# Nanobody designs against an Actinomadura SH3 domain-containing protein

The target was an SH3 domain-containing protein from Actinomadura: MRSTIRTGIALSISGLATGGLALLAPASEAQVTTAPTSVAVAQRPPVCRYTVEARHGLHVRQKPGGRILGVLPNGKIIFADCRATHGWVQLRGGVKQKFVGKYVAHRYLARY

The starting nanobody, numbered sequentially along its chain rather than by an antibody scheme: EVQLVESGGGLVQAGGSLRLSCVASGITISNSPLAWYRQPPGNERDWVATIMEGSAHYADSVKGRFTVSRDNAKNTLYLQMNSLEPEDTATYYCWDSNAKIWGQGTLVTVSS

All structures and binding outcomes here are computer predictions, not measurements.

Design 1. Met52Gln was predicted to bind much more loosely than the starting nanobody, which remained the template. In the binder's CDR2, Met52 had rested against Arg49 and Phe79, both on strands of the target. Glutamine gave up those contacts for a hydrogen bond to the backbone of target Val47, and binder His57 also lost touch with Phe79. A polar amide was probably a poor substitute for a greasy side chain beside that aromatic ring.

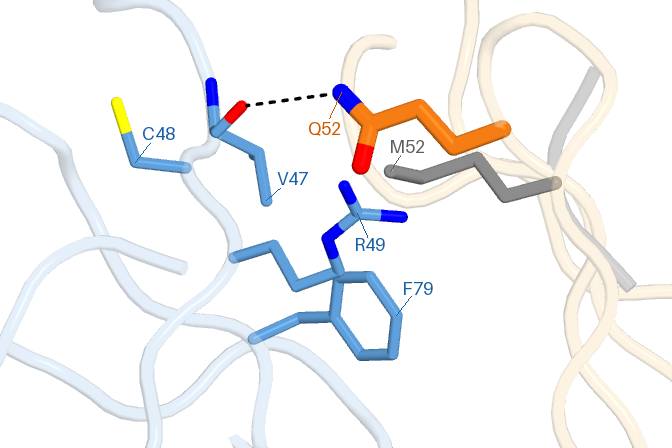
Met52Gln near target Val47, Arg49 and Phe79, with the old side chain in gray, the new one in orange and target residues in blue. Throughout, dashed lines are the polar contacts of just the one model drawn; only those that persist from model to model count as bonds in the text.

Design 2. As far as predicted binding went, His57Arg/Ser97Thr was highly detrimental. His57 in CDR2 had hydrogen-bonded to target Arg49 and leaned on target Phe79 and Tyr112, while Ser97 in CDR3 had touched target Arg92. The variant could not be placed reliably on the target, so its contacts were unknown. An arginine facing Arg49 may have been repelled, but either mutation could have been responsible.

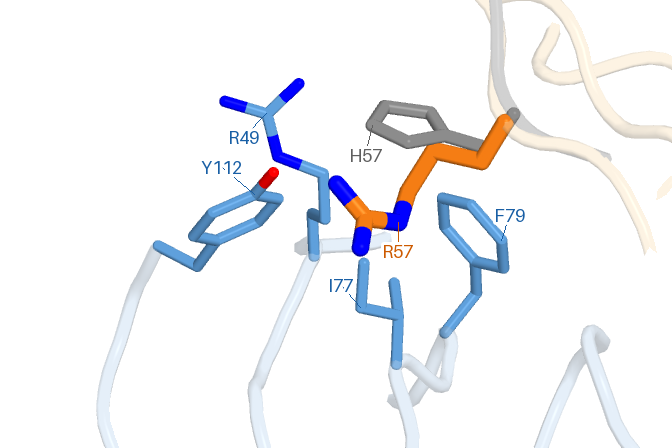
His57Arg, laid onto the template's pose, with target Arg49, Ile77, Phe79 and Tyr112.

Design 3. Met52Phe/Trp95Phe came out as a predicted improvement and became the template. Phe52 kept methionine's contacts with target Arg49 and Phe79, offering a flat ring that can suit both an arginine and another aromatic. In CDR3, Phe95 lost tryptophan's hydrogen bond to the backbone of target Arg92 and only grazed target Val100. Binder Pro33 gained contact with Phe79, while binder Glu44 and Asp46 no longer lay as closely against target Lys96. The ring at 52 was a plausible source of the gain, though the two mutations were not separated.

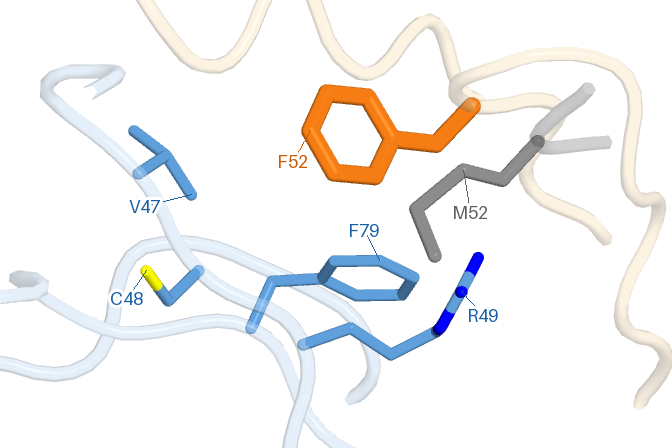
Met52Phe with target Val47, Cys48, Arg49 and Phe79.

Design 4. The Pro33Lys/Phe95Trp variant, set against the template, was a far weaker binder in the model. Pro33 in CDR1 had sat against target Val47 and Phe79, and Phe95 had made only light contact with the target. No dependable bound structure emerged for the variant. Since tryptophan at 95 had been compatible with the starting complex, suspicion fell on the lysine, which replaced a compact ring with a long, charged chain at a hydrophobic patch.

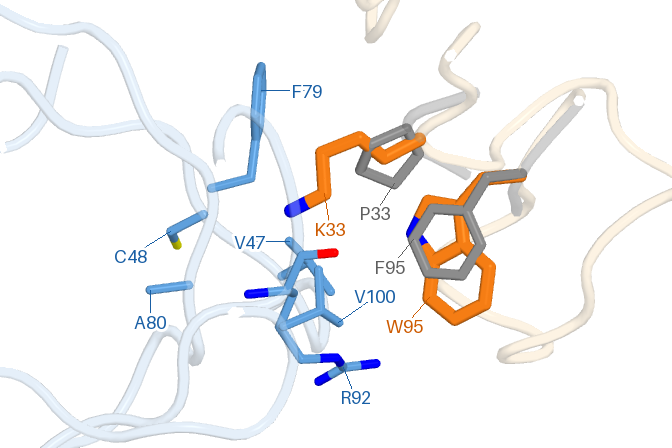
Pro33Lys/Phe95Trp, laid onto the template's pose, with target Val47, Phe79, Arg92 and Val100.

Design 5. One would expect Thr50Phe to bind much more weakly than the template. Thr50 in CDR2 had touched only target Phe79, whereas the new ring also reached target Val47 and Gly93, and several small contacts formed elsewhere. However, binder Pro33 and Phe52 both lost Phe79, and binder His57 lost target Tyr112. The bulky ring seemed to have won its contacts by displacing its neighbours.

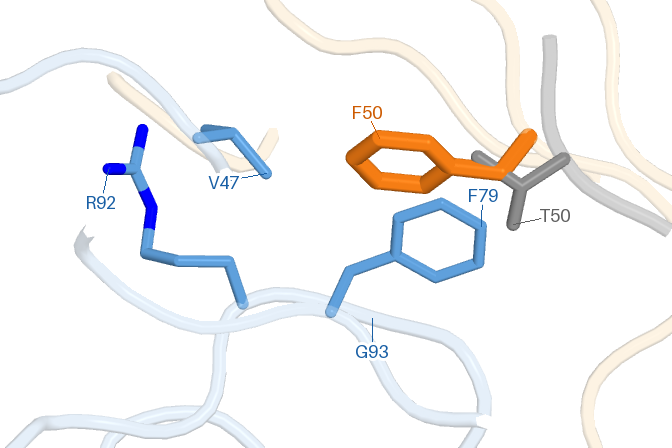
Thr50Phe with target Val47, Phe79, Arg92 and Gly93.

Design 6. Thr50Ile/Phe52Glu was modelled as a far looser binder than the template. Both original CDR2 residues had lain against target Phe79, with Phe52 also covering target Arg49, and the variant's position on the target was too uncertain to read. Glutamate might look like a natural partner for Arg49, but it removed a ring and put a charge beside Phe79. That, the larger residue at 50, or both could have caused the drop.

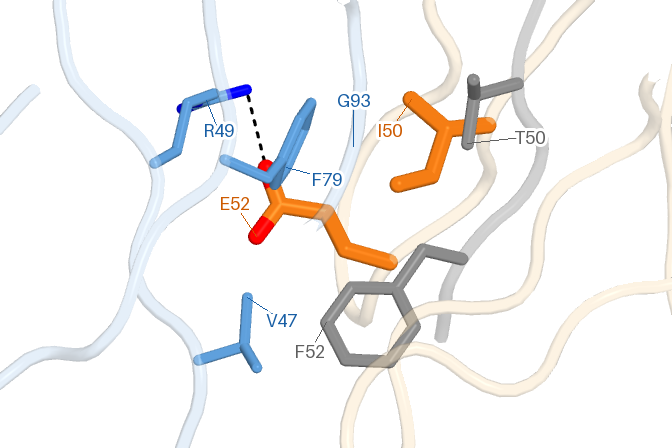
Thr50Ile/Phe52Glu with target Val47, Arg49, Phe79 and Gly93.

Design 7. For predicted binding, Ser55Glu was beneficial, and it was carried forward into the template. The short serine in CDR2 had hardly reached target Arg49. Glutamate formed a salt bridge with that arginine and a hydrogen bond to Tyr112, at the end of the target chain. Its extra length, its negative charge, or both may have helped it engage this basic part of the surface.

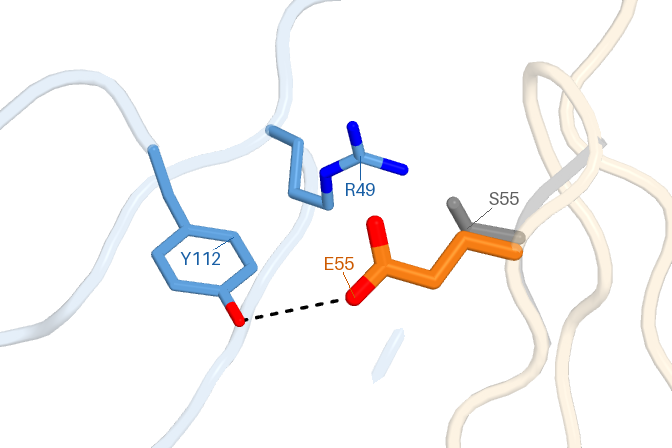
Ser55Glu with target Arg49 and Tyr112.

Design 8. Thr50Ser/Ala99Tyr amounted to a neutral change in the prediction, so the template stayed as it was. Serine at 50 still touched target Phe79, suggesting that threonine's methyl group was dispensable. In CDR3, Tyr99 only brushed target Arg44, just as alanine had, so its large ring found little to do.

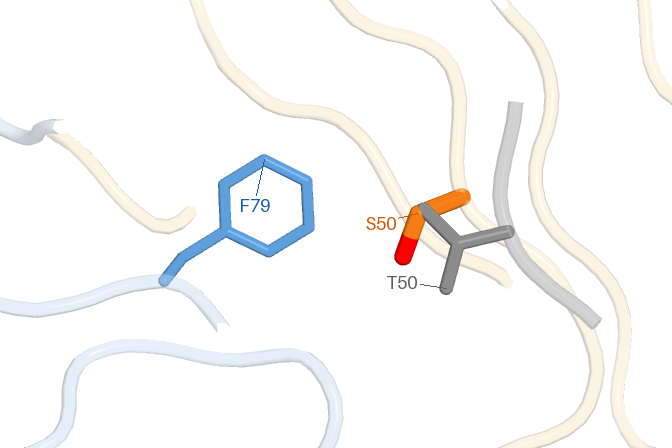
Thr50Ser with target Phe79.

Design 9. Set against the template, Pro33Lys/Phe95Tyr was predicted to be a much weaker binder. The mutations replaced the proline that met target Val47 and Phe79 and added a hydroxyl to the ring near target Arg92 and Val100. The model settled on no trustworthy arrangement of the complex. Lys33 had now fared badly alongside two different residues at 95, which strengthened the case against it, although it was never tested alone.

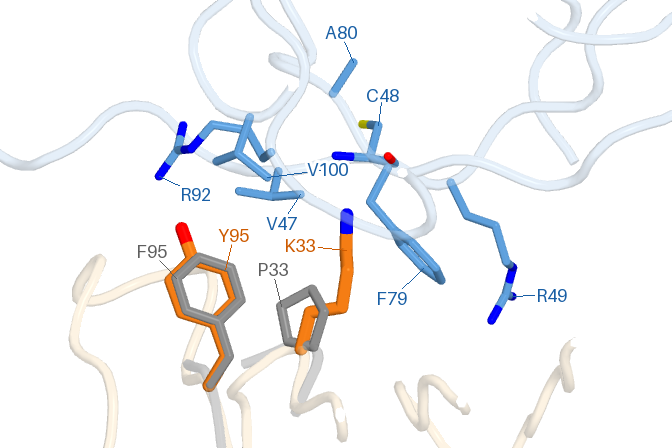
Pro33Lys/Phe95Tyr, laid onto the template's pose, with target Val47, Phe79, Arg92 and Val100.

Design 10. One would expect His57Phe to hold the target far less tightly than the template did. Phenylalanine kept histidine's contacts with target Arg49, Ile77 and Tyr112 and added target Phe79, but it could not hydrogen-bond to Arg49. Binder Phe52 also lost its backbone hydrogen bond to that arginine, and binder Pro33 slipped off Phe79. Histidine's compact, polar ring apparently fitted this spot in a way that a purely hydrophobic one could not.

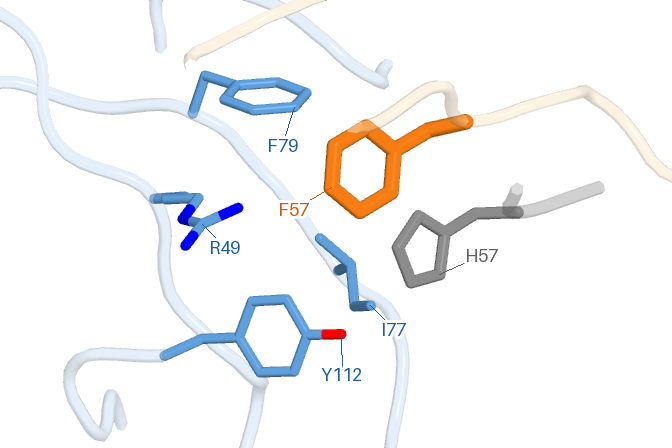
His57Phe with target Arg49, Ile77, Phe79 and Tyr112.

Design 11. Ser97Gly was computed to bind more loosely than the template. Ser97 in CDR3 had nestled against target Arg92, hydrogen-bonding through both its own backbone and its hydroxyl. Glycine kept only the backbone bond. The lost side-chain interactions probably explained the decline, and glycine may also have made the loop floppier.

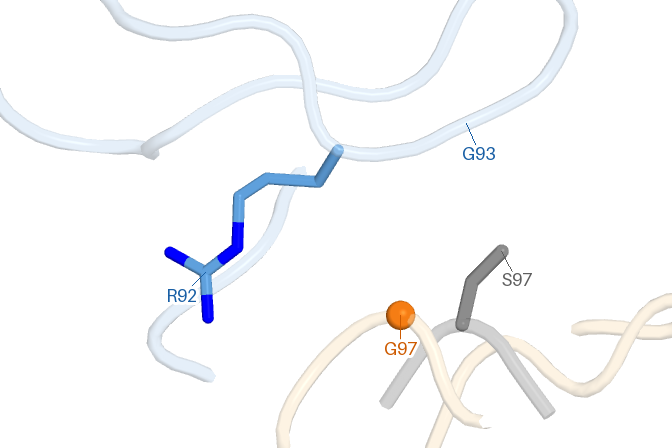
Ser97Gly with target Arg92 and Gly93.

Design 12. In terms of predicted binding, Lys100Met was beneficial, and this variant became the template. The CDR3 lysine had sat near target Arg44 and Arg92, positive charges like its own, while scarcely touching them. Methionine settled against both arginines and against the target's Val100. An uncharged chain of similar length presumably relieved the repulsion and could make use of the nonpolar surface there.

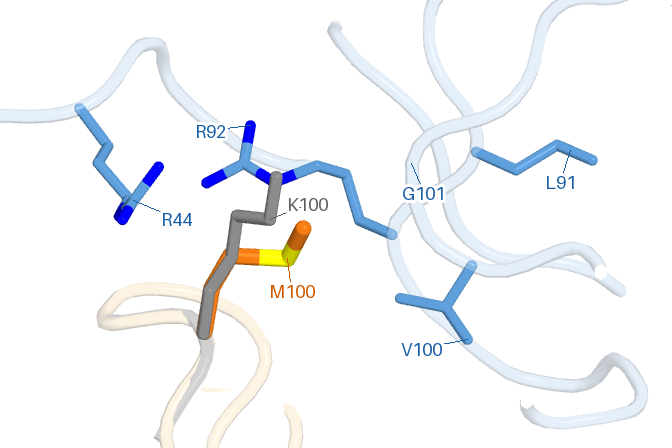
Lys100Met, with the earlier binder laid onto the variant's pose, beside target Arg44, Leu91, Arg92 and Val100.

Design 13. The predicted verdict on Glu53Pro was a neutral change, and the template kept its glutamate. That CDR2 residue had formed a salt bridge with target Arg49, whereas proline made no lasting contact. Other contacts shifted both ways: binder Trp47 gained target Phe79, for example, while binder Pro33 lost it. The salt bridge appeared expendable, perhaps because Arg49 had other partners nearby.

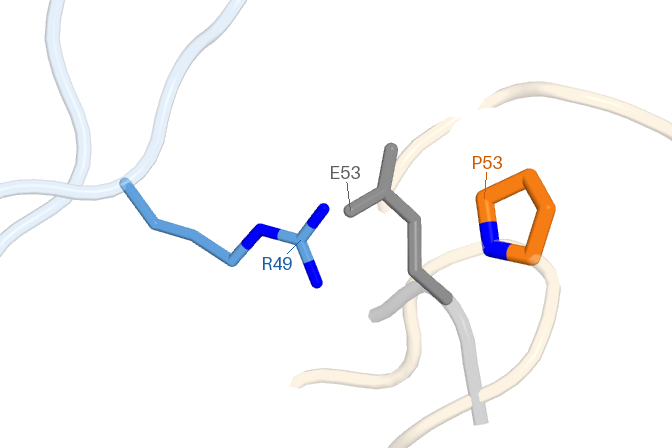
Glu53Pro with target Arg49.

Design 14. The Phe52Tyr variant was an equivalent binder to the template in the model and was not adopted. Tyrosine preserved the backbone hydrogen bond to target Arg49 and the ring's contacts with Arg49 and target Phe79, although binder His57 lost touch with target Tyr112. The added hydroxyl found no partner, suggesting that the ring itself was what counted.

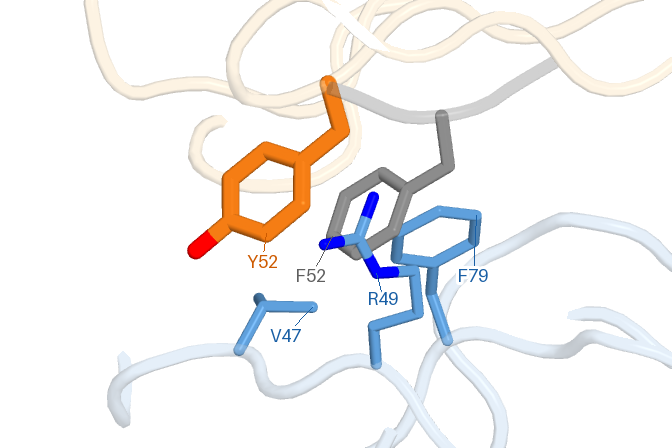
Phe52Tyr with target Val47, Arg49 and Phe79.

Design 15. One would expect Phe52Leu/Met100Lys to bind much more weakly than the template. Leucine still touched target Phe79 but lost both the side-chain contact and the backbone hydrogen bond with target Arg49. The restored lysine only skimmed target Arg44 and gave up methionine's contacts with target Arg92 and Val100. This drop was larger than the gain from Lys100Met alone, hinting that losing the ring at 52 also carried a cost.

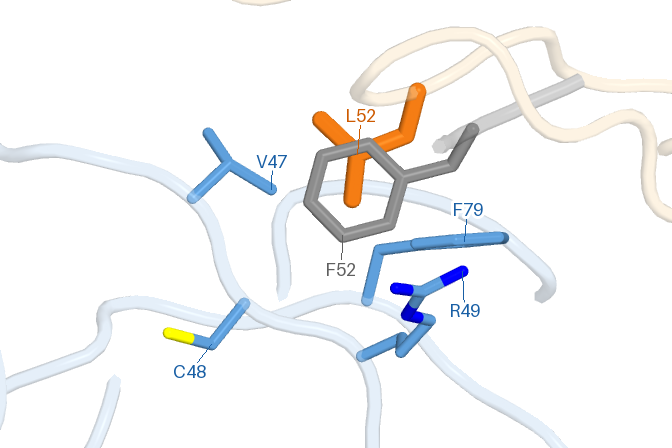
Phe52Leu with target Val47, Cys48, Arg49 and Phe79.

Design 16. Glu55Ile was predicted to be on par with the template, which stayed unchanged. Isoleucine replaced the salt bridge to target Arg49 with nonpolar contact, and binder His57 lost its hydrogen bond to the same arginine. A negative charge therefore seemed unnecessary at 55. Glutamate's earlier advantage over serine may have come largely from being big enough to engage Arg49.

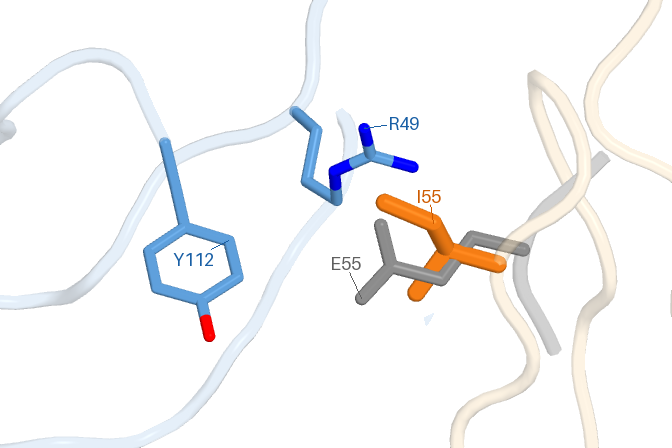
Glu55Ile with target Arg49 and Tyr112.

Design 17. As far as modelled binding went, Glu55Gln was neutral, and Glu55 was retained. Glutamine, similar in shape but uncharged, hydrogen-bonded to target Arg49 in place of the salt bridge, again supporting reach over charge. Binder His57 once more lost its hydrogen bond to Arg49 without an overall penalty, so that bond alone probably did not explain the result for His57Phe.

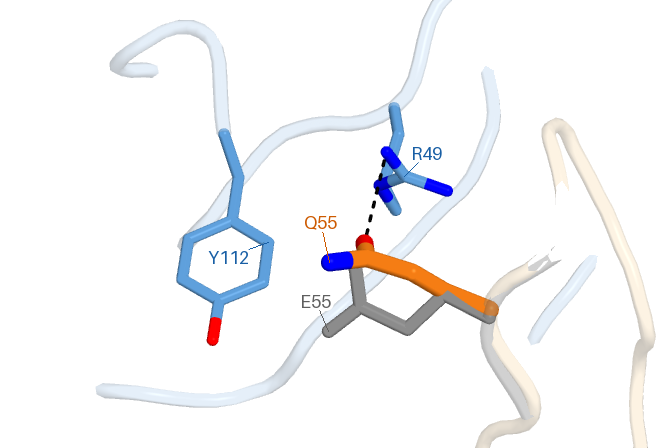
Glu55Gln with target Arg49 and Tyr112.

Design 18. Phe52Met/Met100Lys, which restored two starting residues, was a large predicted setback. Met52 touched target Cys48 and Phe79 but no longer engaged target Arg49, and binder Glu53 lost its salt bridge there. Lys100 lay against target Arg44, bringing like charges together, and made none of methionine's contacts with target Arg92 and Val100. As with leucine, the size of the loss suggested that a ring at 52 mattered, though the accompanying lysine prevented a clean comparison.

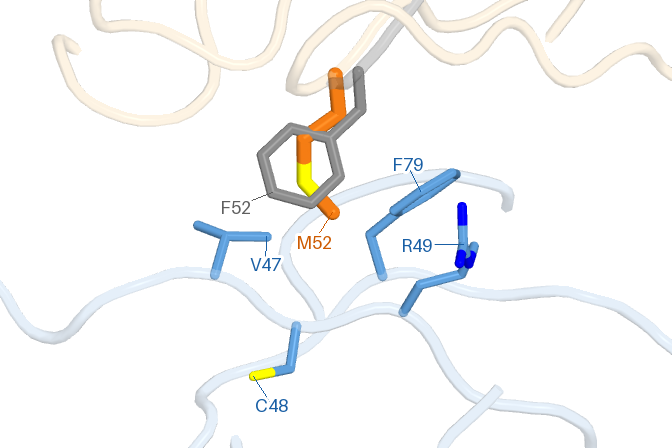
Phe52Met with target Val47, Cys48, Arg49 and Phe79.

Design 19. Compared with the template, Ala99Ser was predicted to be an equivalent binder and was not kept. Both residues hydrogen-bonded to target Arg44 through their backbone, which may explain why the side chain made so little difference. Binder Met100 lost its contact with target Val100 at no evident cost.

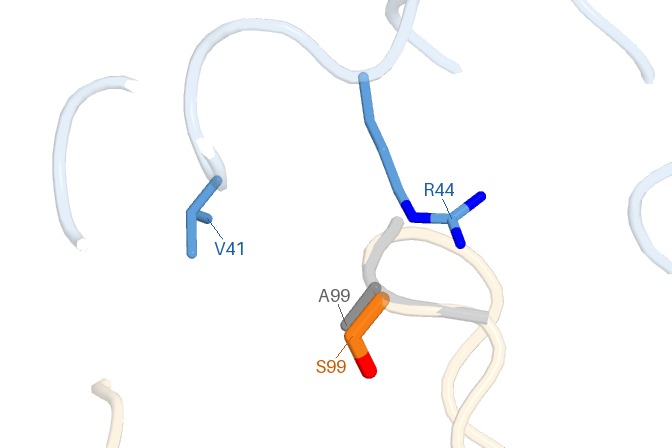
Ala99Ser with target Val41 and Arg44.

The best design overall was design 12, which carried Met52Phe/Ser55Glu/Trp95Phe/Lys100Met. It was predicted to bind far better than the starting nanobody, with a confidently modelled interface.

Its sequence: EVQLVESGGGLVQAGGSLRLSCVASGITISNSPLAWYRQPPGNERDWVATIFEGEAHYADSVKGRFTVSRDNAKNTLYLQMNSLEPEDTATYYCFDSNAMIWGQGTLVTVSS

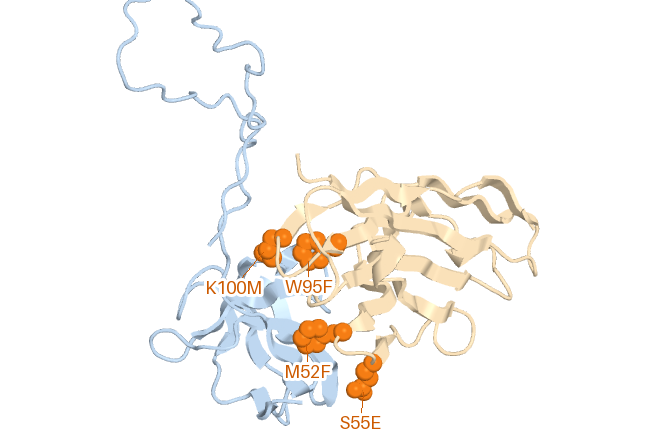
The whole final complex, with the target in pale blue, the binder in pale orange and the side chains that differ from the start as orange spheres.

So what did this target want from a binder? Around target Val47, Arg49 and Phe79, the predictions favored a close fit from CDR1 and CDR2: proline at binder position 33, a small threonine or serine at 50, phenylalanine or tyrosine at 52, and histidine at 57. Position 55 did best with a side chain large enough to engage Arg49, whether charged or not, and the salt bridge from 53 was optional.

Near target Arg44, Arg92 and Val100, the predictions favored a CDR3 with serine at 97 and uncharged methionine at 100, while 99 tolerated varied side chains. Phenylalanine at 95 was carried along, but its own contribution was never isolated. The binder's framework also formed much of the modelled interface, with Tyr37, Arg45, Trp47 and Trp102 meeting the target stretch from Gly94 to Gln97, and Glu44 and Asp46 forming salt bridges to the target lysines at 96 and 98. Those framework positions were never varied.

The predictions argued against a bulky ring at binder position 50, glutamine at 52, phenylalanine at 57, glycine at 97 and lysine at 100. From paired mutations only, they also cautioned against other non-aromatic residues at 52 and positive charges at 33 or 57. Above all, they favored side chains that fitted the target's arginines and Phe79 without crowding their neighbours or adding positive charge.